Student: The target is the PB1 domain of the pea auxin-induced protein IAA4: GIFVKVSMDGAPYLRKIDLRVYGGYSELLKALETMFKLTIGEYSEREGYKGSEYAPTYEDKDGDWMLVGDVPWDMFVTSCKRLRIMKG

The starting design is a 94-residue minibinder: GKERDEELLEEAREIAEKAKEAFLEEKKAILKDKKLSKKELKQALVEAMRAIFKKLKKAYEKLMEQLEDEEIKREVFDIFADIFQFIKEEAKKN

Modelled complex:
């Protein structure tokens, strides 16, 4: 599987997840909310995660940090190196 | 069939090229705005990037739903991945 590390700002622990078990962004975000006991909400193309306490981000294969939701799901799965749930 | 999928592949190329041109024109307009701070310019470029990404995601999903040939699906994936990468780099570069 494709295992990626997931961190959250302020949390002292990491998780590993297999991105292939999720059918899309909605399922991934719900899993992250449960895993880290937080509220993220939904990605908005206009505003991203503006207004949310946390913004899920990821580092892609080129080393660039993106918002979870910026690209199509299948491209995200093939390019994601790690996830970071950023505060603020 | 294959002929229809090749027409969709050509449509993918045209969409990617138009998205590239649209973003570069928007970037040019943003960079001309002398009232924006450096931070505001970066934010405006990211917002412009996401607006184009919204259109590209919709076009990509529509094309992939119609395509049947697996080799052409891979080509369309590569075309769109390249344009997402190009626009990301352009938004970040300045």
């Amino acid at each position: 599987g494709i295992f990626v590390k997931v961190s959250m700002d302020g949390a002292p622990y990491l998780r590993k997840i297999d991105l292939r078990v999720y059918g899309g962004y909605s399922e991934l975000l719900k899993a992250l909310e449960t895993m880290f006991k937080l509220t993220i909400g939904e990605y908005s193309e206009r505003e991203g995660y503006k207004g949310s306490e946390y913004a899920p981000t990821y580092e892609d294969k080129d080393g660039d940090w993106m918002l979870v939701g910026d690209v199509p799901w299948d491209m995200f799965v093939t390019s994601c190196k790690r996830l970071r749930i950023m505060k603020g | 069939g294959k002929e229809r999928d090749e027409e969709l592949l050509e449509e993918a190329r045209e969409i990617a090229e138009k998205a590239k041109e649209a973003f570069l024109e928007e970037k040019k307009a943003i960079l001309k705005d002398k009232k924006l701070s450096k931070k505001e310019l970066k934010q405006a470029l990211v917002e412009a990037m996401r607006a184009i990404f919204k259109k590209l995601k919709k076009a990509y999903e529509k094309l992939m739903e119609q395509l049947e040939d697996e080799e052409i699906k891979r080509e369309v994936f590569d075309i769109f991945a390249d344009i997402f990468q190009f626009i990301k780099e352009e938004a970040k570069k300045n």

How does it sit on the target?

Tutor: All structures and binding effects here are computed predictions, not experimental findings. The binder docks through helices 2 and 3. Its Tyr60, Phe77 and Phe84 cover a largely hydrophobic patch around target Val71, Pro72 and Met75. Its Lys88 faces an acidic cluster, target Asp60, Asp62 and Asp64, while its Arg50 pairs with target Asp70.

Student: Binder Tyr60 rests on target Pro72, Asp74 and Met75, hydrogen bonding to Asp74. What does Tyr60 to Lys do?

Tutor: Predicted binding is much weaker. Lysine keeps Pro72 and forms a salt bridge with Asp74, but Met75 loses contact with this position and with binder Phe77 and Ala81. The charge pair probably cannot replace the ring's packing.

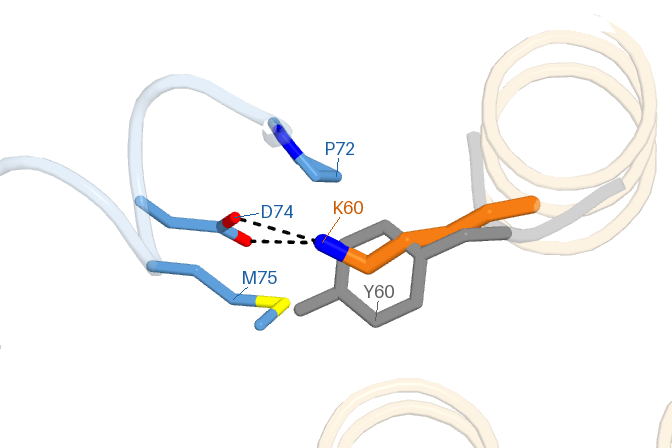
Tyr60 to Lys, with the old side chain gray, the new one orange, and target Pro72, Asp74 and Met75 blue. Only one of the repeated predictions is pictured each time, with dashes for its possible hydrogen bonds; the text goes by what most predictions agree on, which may be fewer bonds.

Student: And Tyr60 to Arg, at the same patch?

Tutor: The predicted effect is negative. Arginine also touches target Pro72 and pairs with Asp74 while missing Met75, again suggesting that hydrophobic coverage matters.

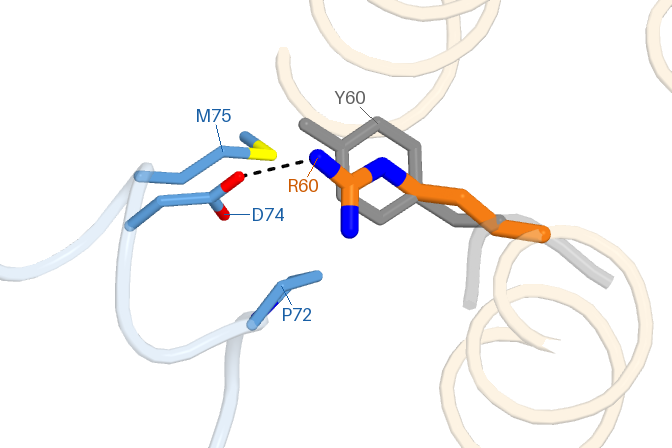
Tyr60 to Arg beside target Pro72, Asp74 and Met75.

Student: What about Lys57 to His, Phe80 to Tyr, Phe84 to Trp and Gln85 to His together?

Tutor: Lys57 pairs with target Glu45, lies along Asp70, Val71 and Pro72, and hydrogen bonds to the Gly69 backbone. Phe80 grazes target Met75, Phe84 covers the hydrophobic patch, and Gln85 hydrogen bonds to target Asp62. This mutant has weaker predicted binding. His57 retains only Pro72, whereas the other replacements keep their contacts and Trp84 adds a hydrogen bond to the Asp70 backbone. No single mutation can be blamed.

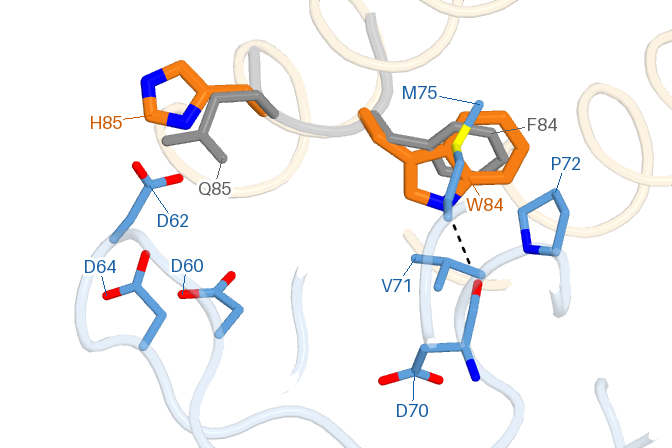
Phe84 to Trp and Gln85 to His near target Asp62, Asp70 and Met75.

Student: Binder Lys88 forms salt bridges with the acidic cluster and leans on target Asp64 and Met66. How does Lys88 to Tyr fare?

Tutor: Predicted binding weakens. Tyrosine preserves the packing and hydrogen bonds to the backbone of target Trp65, but that probably cannot repay the lost salt bridges.

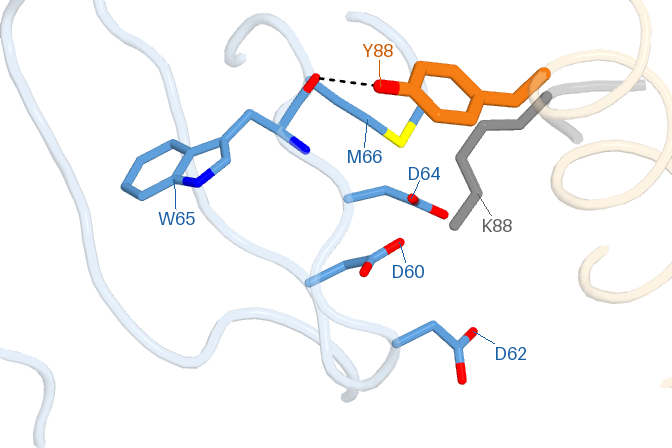
Lys88 to Tyr among target Asp60, Asp62, Asp64, Trp65 and Met66.

Student: Suppose we combine Ile52 to Phe, Lys57 to Arg, Gln85 to Glu and Lys92 to Glu?

Tutor: Ile52 has no steady target contact, while Lys57, Gln85 and Lys92 engage target Glu45, Asp62 and Asp64 respectively. The predicted effect is strongly negative, and no reliable docking emerges. The new glutamates may repel the acidic cluster, though their effect is not isolated.

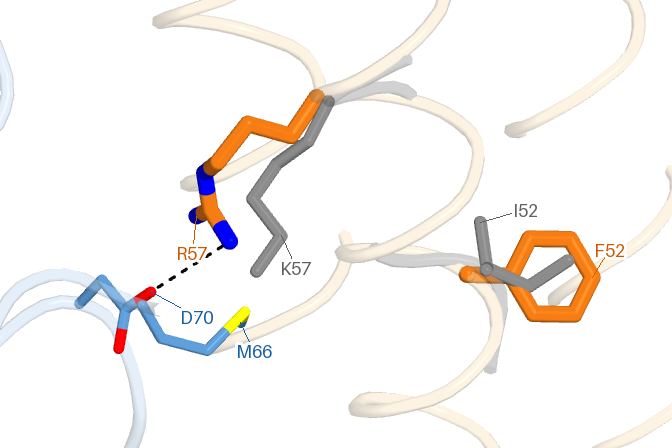
Lys57 to Arg and Ile52 to Phe with target Met66 and Asp70, the old binder overlaid on the new pose.

Student: And Tyr60 to Met, Phe77 to Tyr, Phe80 to Val and Lys88 to Met?

Tutor: The original aromatics all border target Met75, Phe80 only marginally, and Lys88 meets the acidic cluster. Binding is predicted to be far weaker, with the binder's placement uncertain. Disturbing packing and charge pairing together may be too costly.

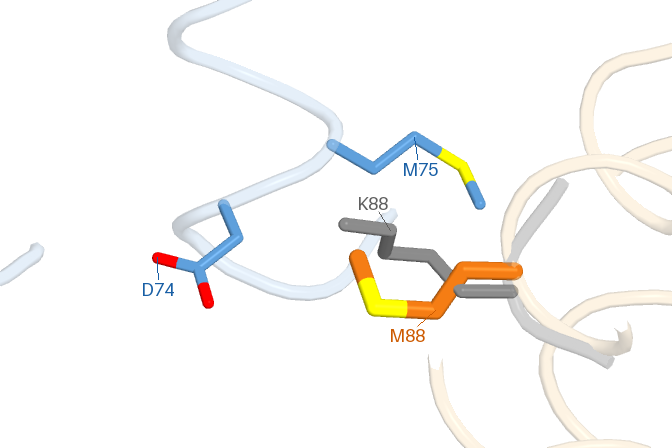
Lys88 to Met with target Asp74 and Met75, the old binder overlaid on the new pose.

Student: Binder Lys55, in helix 2, has no lasting target contact. What happens with Lys55 to Pro?

Tutor: The predicted effect is slightly positive, making this the best design so far. Proline makes no steady contact either and usually strains helices, so the gain is unexplained.

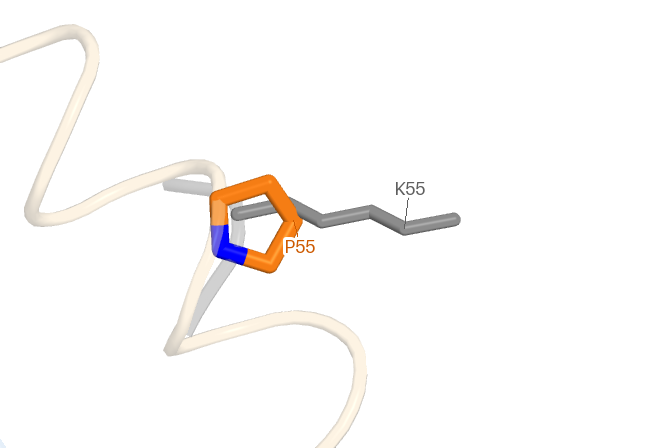
Lys55 to Pro, with no target residue near enough to draw.

Student: Keeping Pro55, what about Lys57 to Val, where lysine reaches target Glu45 and the Gly69 to Pro72 stretch?

Tutor: Predicted binding is about the same, so lysine stays. Valine touches target Val71 and Pro72, and binder Lys54 gains hydrogen bonds to the backbones of target Glu45 and Arg46. The salt bridge appears dispensable.

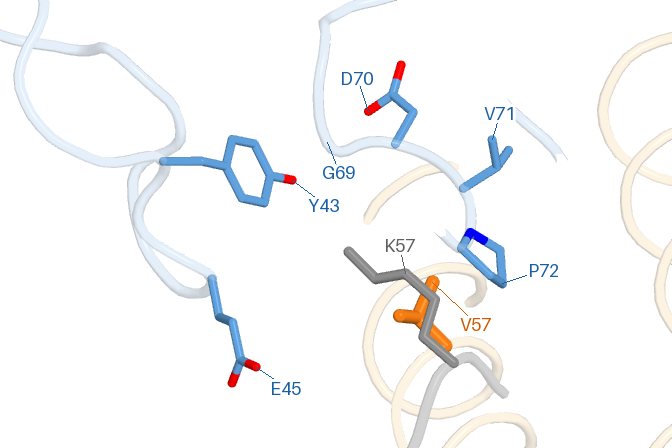
Lys57 to Val near target Glu45, Val71 and Pro72.

Student: And Ile52 to His, another helix 2 position without a steady target partner?

Tutor: Predicted binding is stronger, and His52 joins Pro55 in the best design so far. Histidine has no steady partner either, but binder Phe53 now meets target Met66, so the benefit may be indirect.

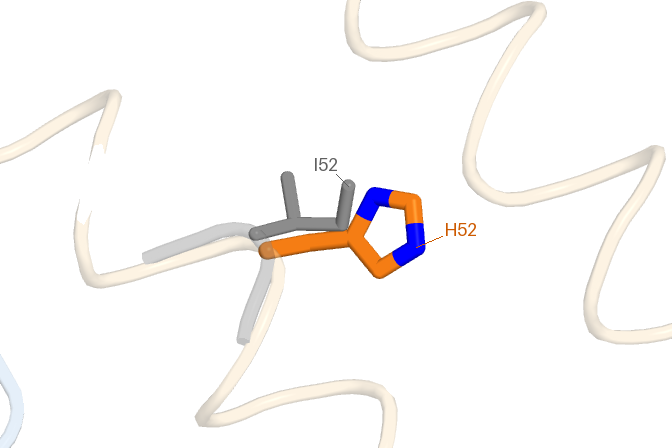
Ile52 to His, with no target residue near enough to draw.

Student: What of Arg50 to Trp, Phe53 to Lys, Phe84 to Val and Lys88 to Arg?

Tutor: Arg50 touches target Leu67 and Asp70, Phe53 target Met66 and Asp70, Phe84 the hydrophobic patch, and Lys88 the acidic cluster. The mutant has a large negative predicted effect and no dependable pose. Several contact regions change at once, so the cause cannot be assigned.

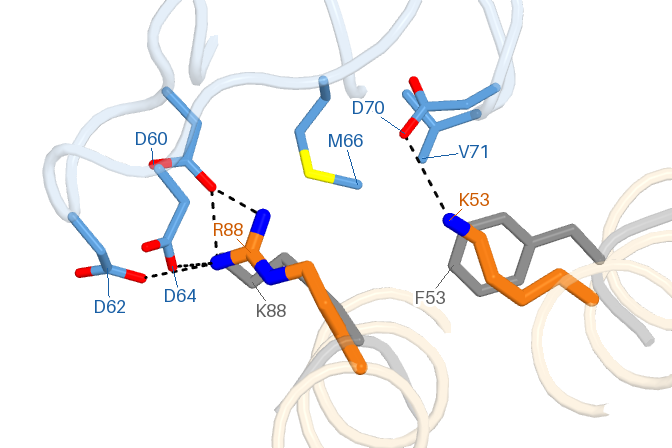
Lys88 to Arg and Phe53 to Lys with target Asp60, Asp62, Asp64, Met66 and Asp70.

Student: Binder Lys57 still pairs with target Glu45. What does Lys57 to Arg do alone?

Tutor: The predicted effect is roughly neutral, and it is not kept. Arginine gives up Glu45, lies against target Tyr43, Val71 and Pro72, and hydrogen bonds to the Asp70 backbone. Like valine, it preserves the Val71 and Pro72 packing, which may be what counts.

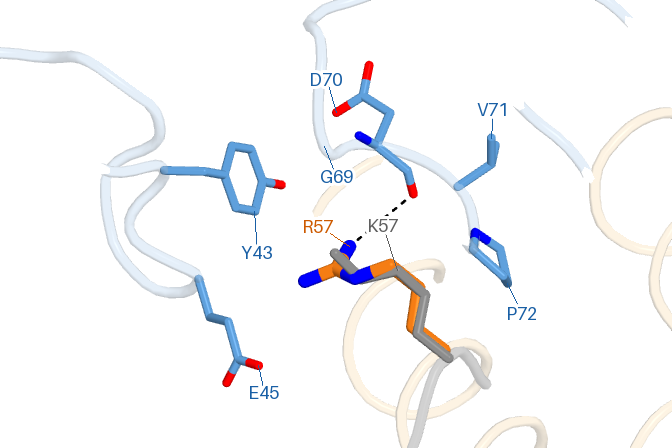
Lys57 to Arg near target Tyr43, Glu45, Asp70, Val71 and Pro72.

Student: How about Lys54 to Glu, Lys57 to Thr, Phe80 to Gly and Phe84 to Leu?

Tutor: Both lysines touch target Glu45, Phe80 skims target Met75, and Phe84 covers the hydrophobic patch. Predicted binding becomes much weaker, leaving no trustworthy arrangement to inspect. Repulsion from Glu45, reduced packing and a helix loosened by glycine could each contribute.

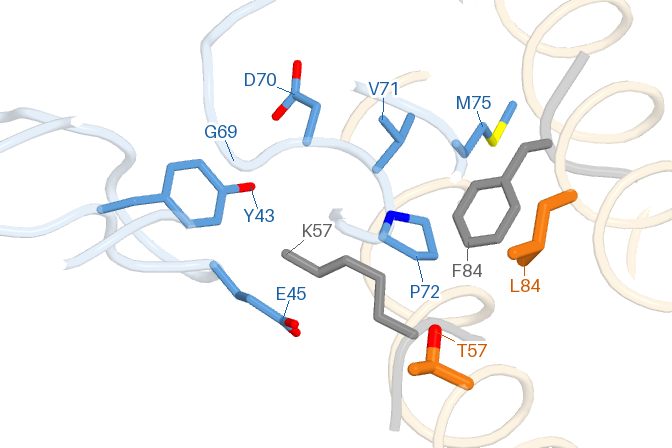
Lys57 to Thr and Phe84 to Leu with target Glu45, Val71, Pro72 and Met75.

Student: And Lys54 to His, Lys57 to Val, Ile79 to Val and Gln85 to His?

Tutor: The lysines contact target Glu45, Ile79 has no steady partner, and Gln85 now only brushes target Asp62. Slightly stronger predicted binding makes this the best design so far, with all four carried forward. His54 hydrogen bonds to Glu45, His85 to Asp62, and Val57 sits on target Val71 and Pro72. The hydrogen bonds may help, though binder Glu89 approaches the like-charged target Asp64 and no mutation earns individual credit.

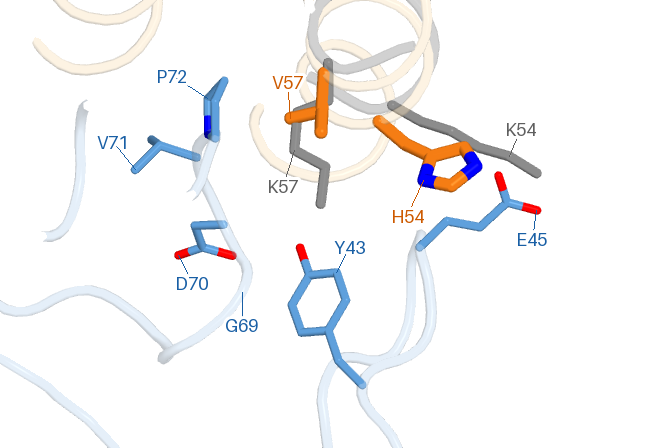
Lys57 to Val and Lys54 to His near target Glu45, Val71 and Pro72.

Student: Binder Lys88 still meets the acidic cluster and target Met66. What about Lys88 to Arg alone?

Tutor: The predicted effect is strongly negative. Arginine retains the same salt bridges and packing, and only modest shifts occur elsewhere, so the contacts do not explain the drop.

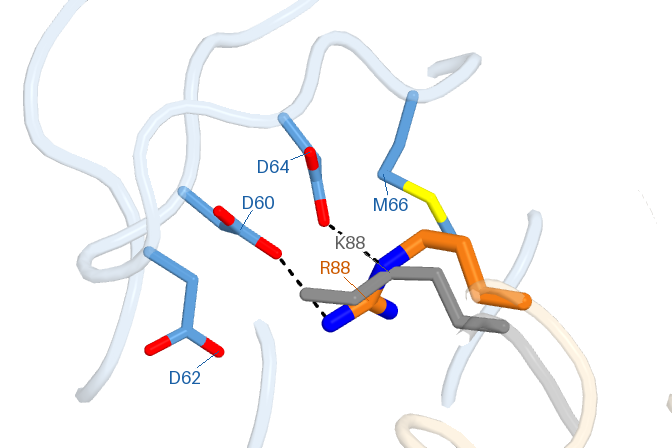
Lys88 to Arg among target Asp60, Asp62, Asp64 and Met66.

Student: And Lys88 to Asp, facing those same partners?

Tutor: Predicted binding is weaker. The salt bridges and Met66 packing vanish, and aspartate sits near target Asp64, probably repelling it. Elsewhere, binder Glu47 pairs with target Arg46 but also nears the target's own Glu47.

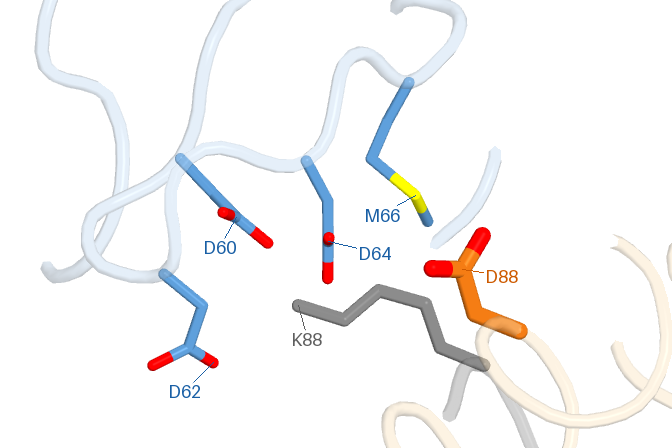
Lys88 to Asp among target Asp60, Asp62, Asp64 and Met66.

Student: Which design is best overall?

Tutor: It carries Ile52 to His, Lys54 to His, Lys55 to Pro, Lys57 to Val, Ile79 to Val and Gln85 to His. Its interface is confidently modelled, and predicted binding is much stronger than at the start. Its sequence is: GKERDEELLEEAREIAEKAKEAFLEEKKAILKDKKLSKKELKQALVEAMRAHFHPLVKAYEKLMEQLEDEEIKREVFDVFADIFHFIKEEAKKN

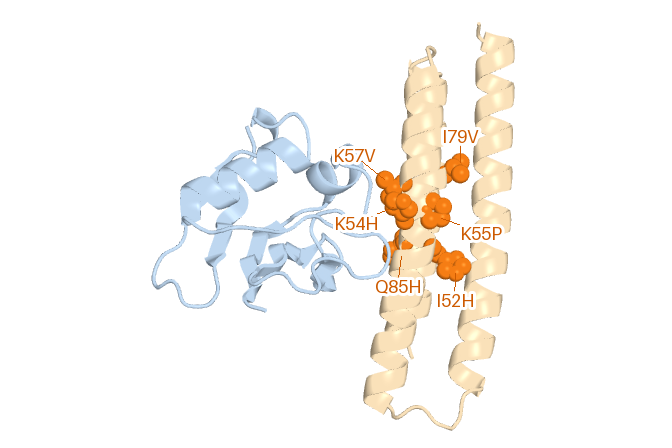
The final complex, with the target pale blue, the binder pale orange and the mutated side chains as orange spheres.

Student: What does this target want from a binder?

Tutor: The predictions favor lysine specifically at binder position 88, against target Asp60, Asp62 and Asp64, and Tyr60 over target Pro72, Asp74 and Met75. Binder Phe77 and Phe84 extend that aromatic cover, while Arg50 and Phe53 hold the region around target Asp70, although these four change only in combinations. Binder position 57 accepts lysine, arginine or valine against target Val71 and Pro72. Histidine is favored at binder position 52, perhaps indirectly, and fits at 54 and 85 as a hydrogen bond partner.

The predictions argue against trading Tyr60 for a positive charge or replacing Lys88, even with arginine. More tentatively, they disfavor shrinking the interface aromatics or adding acidic side chains opposite this acidic surface.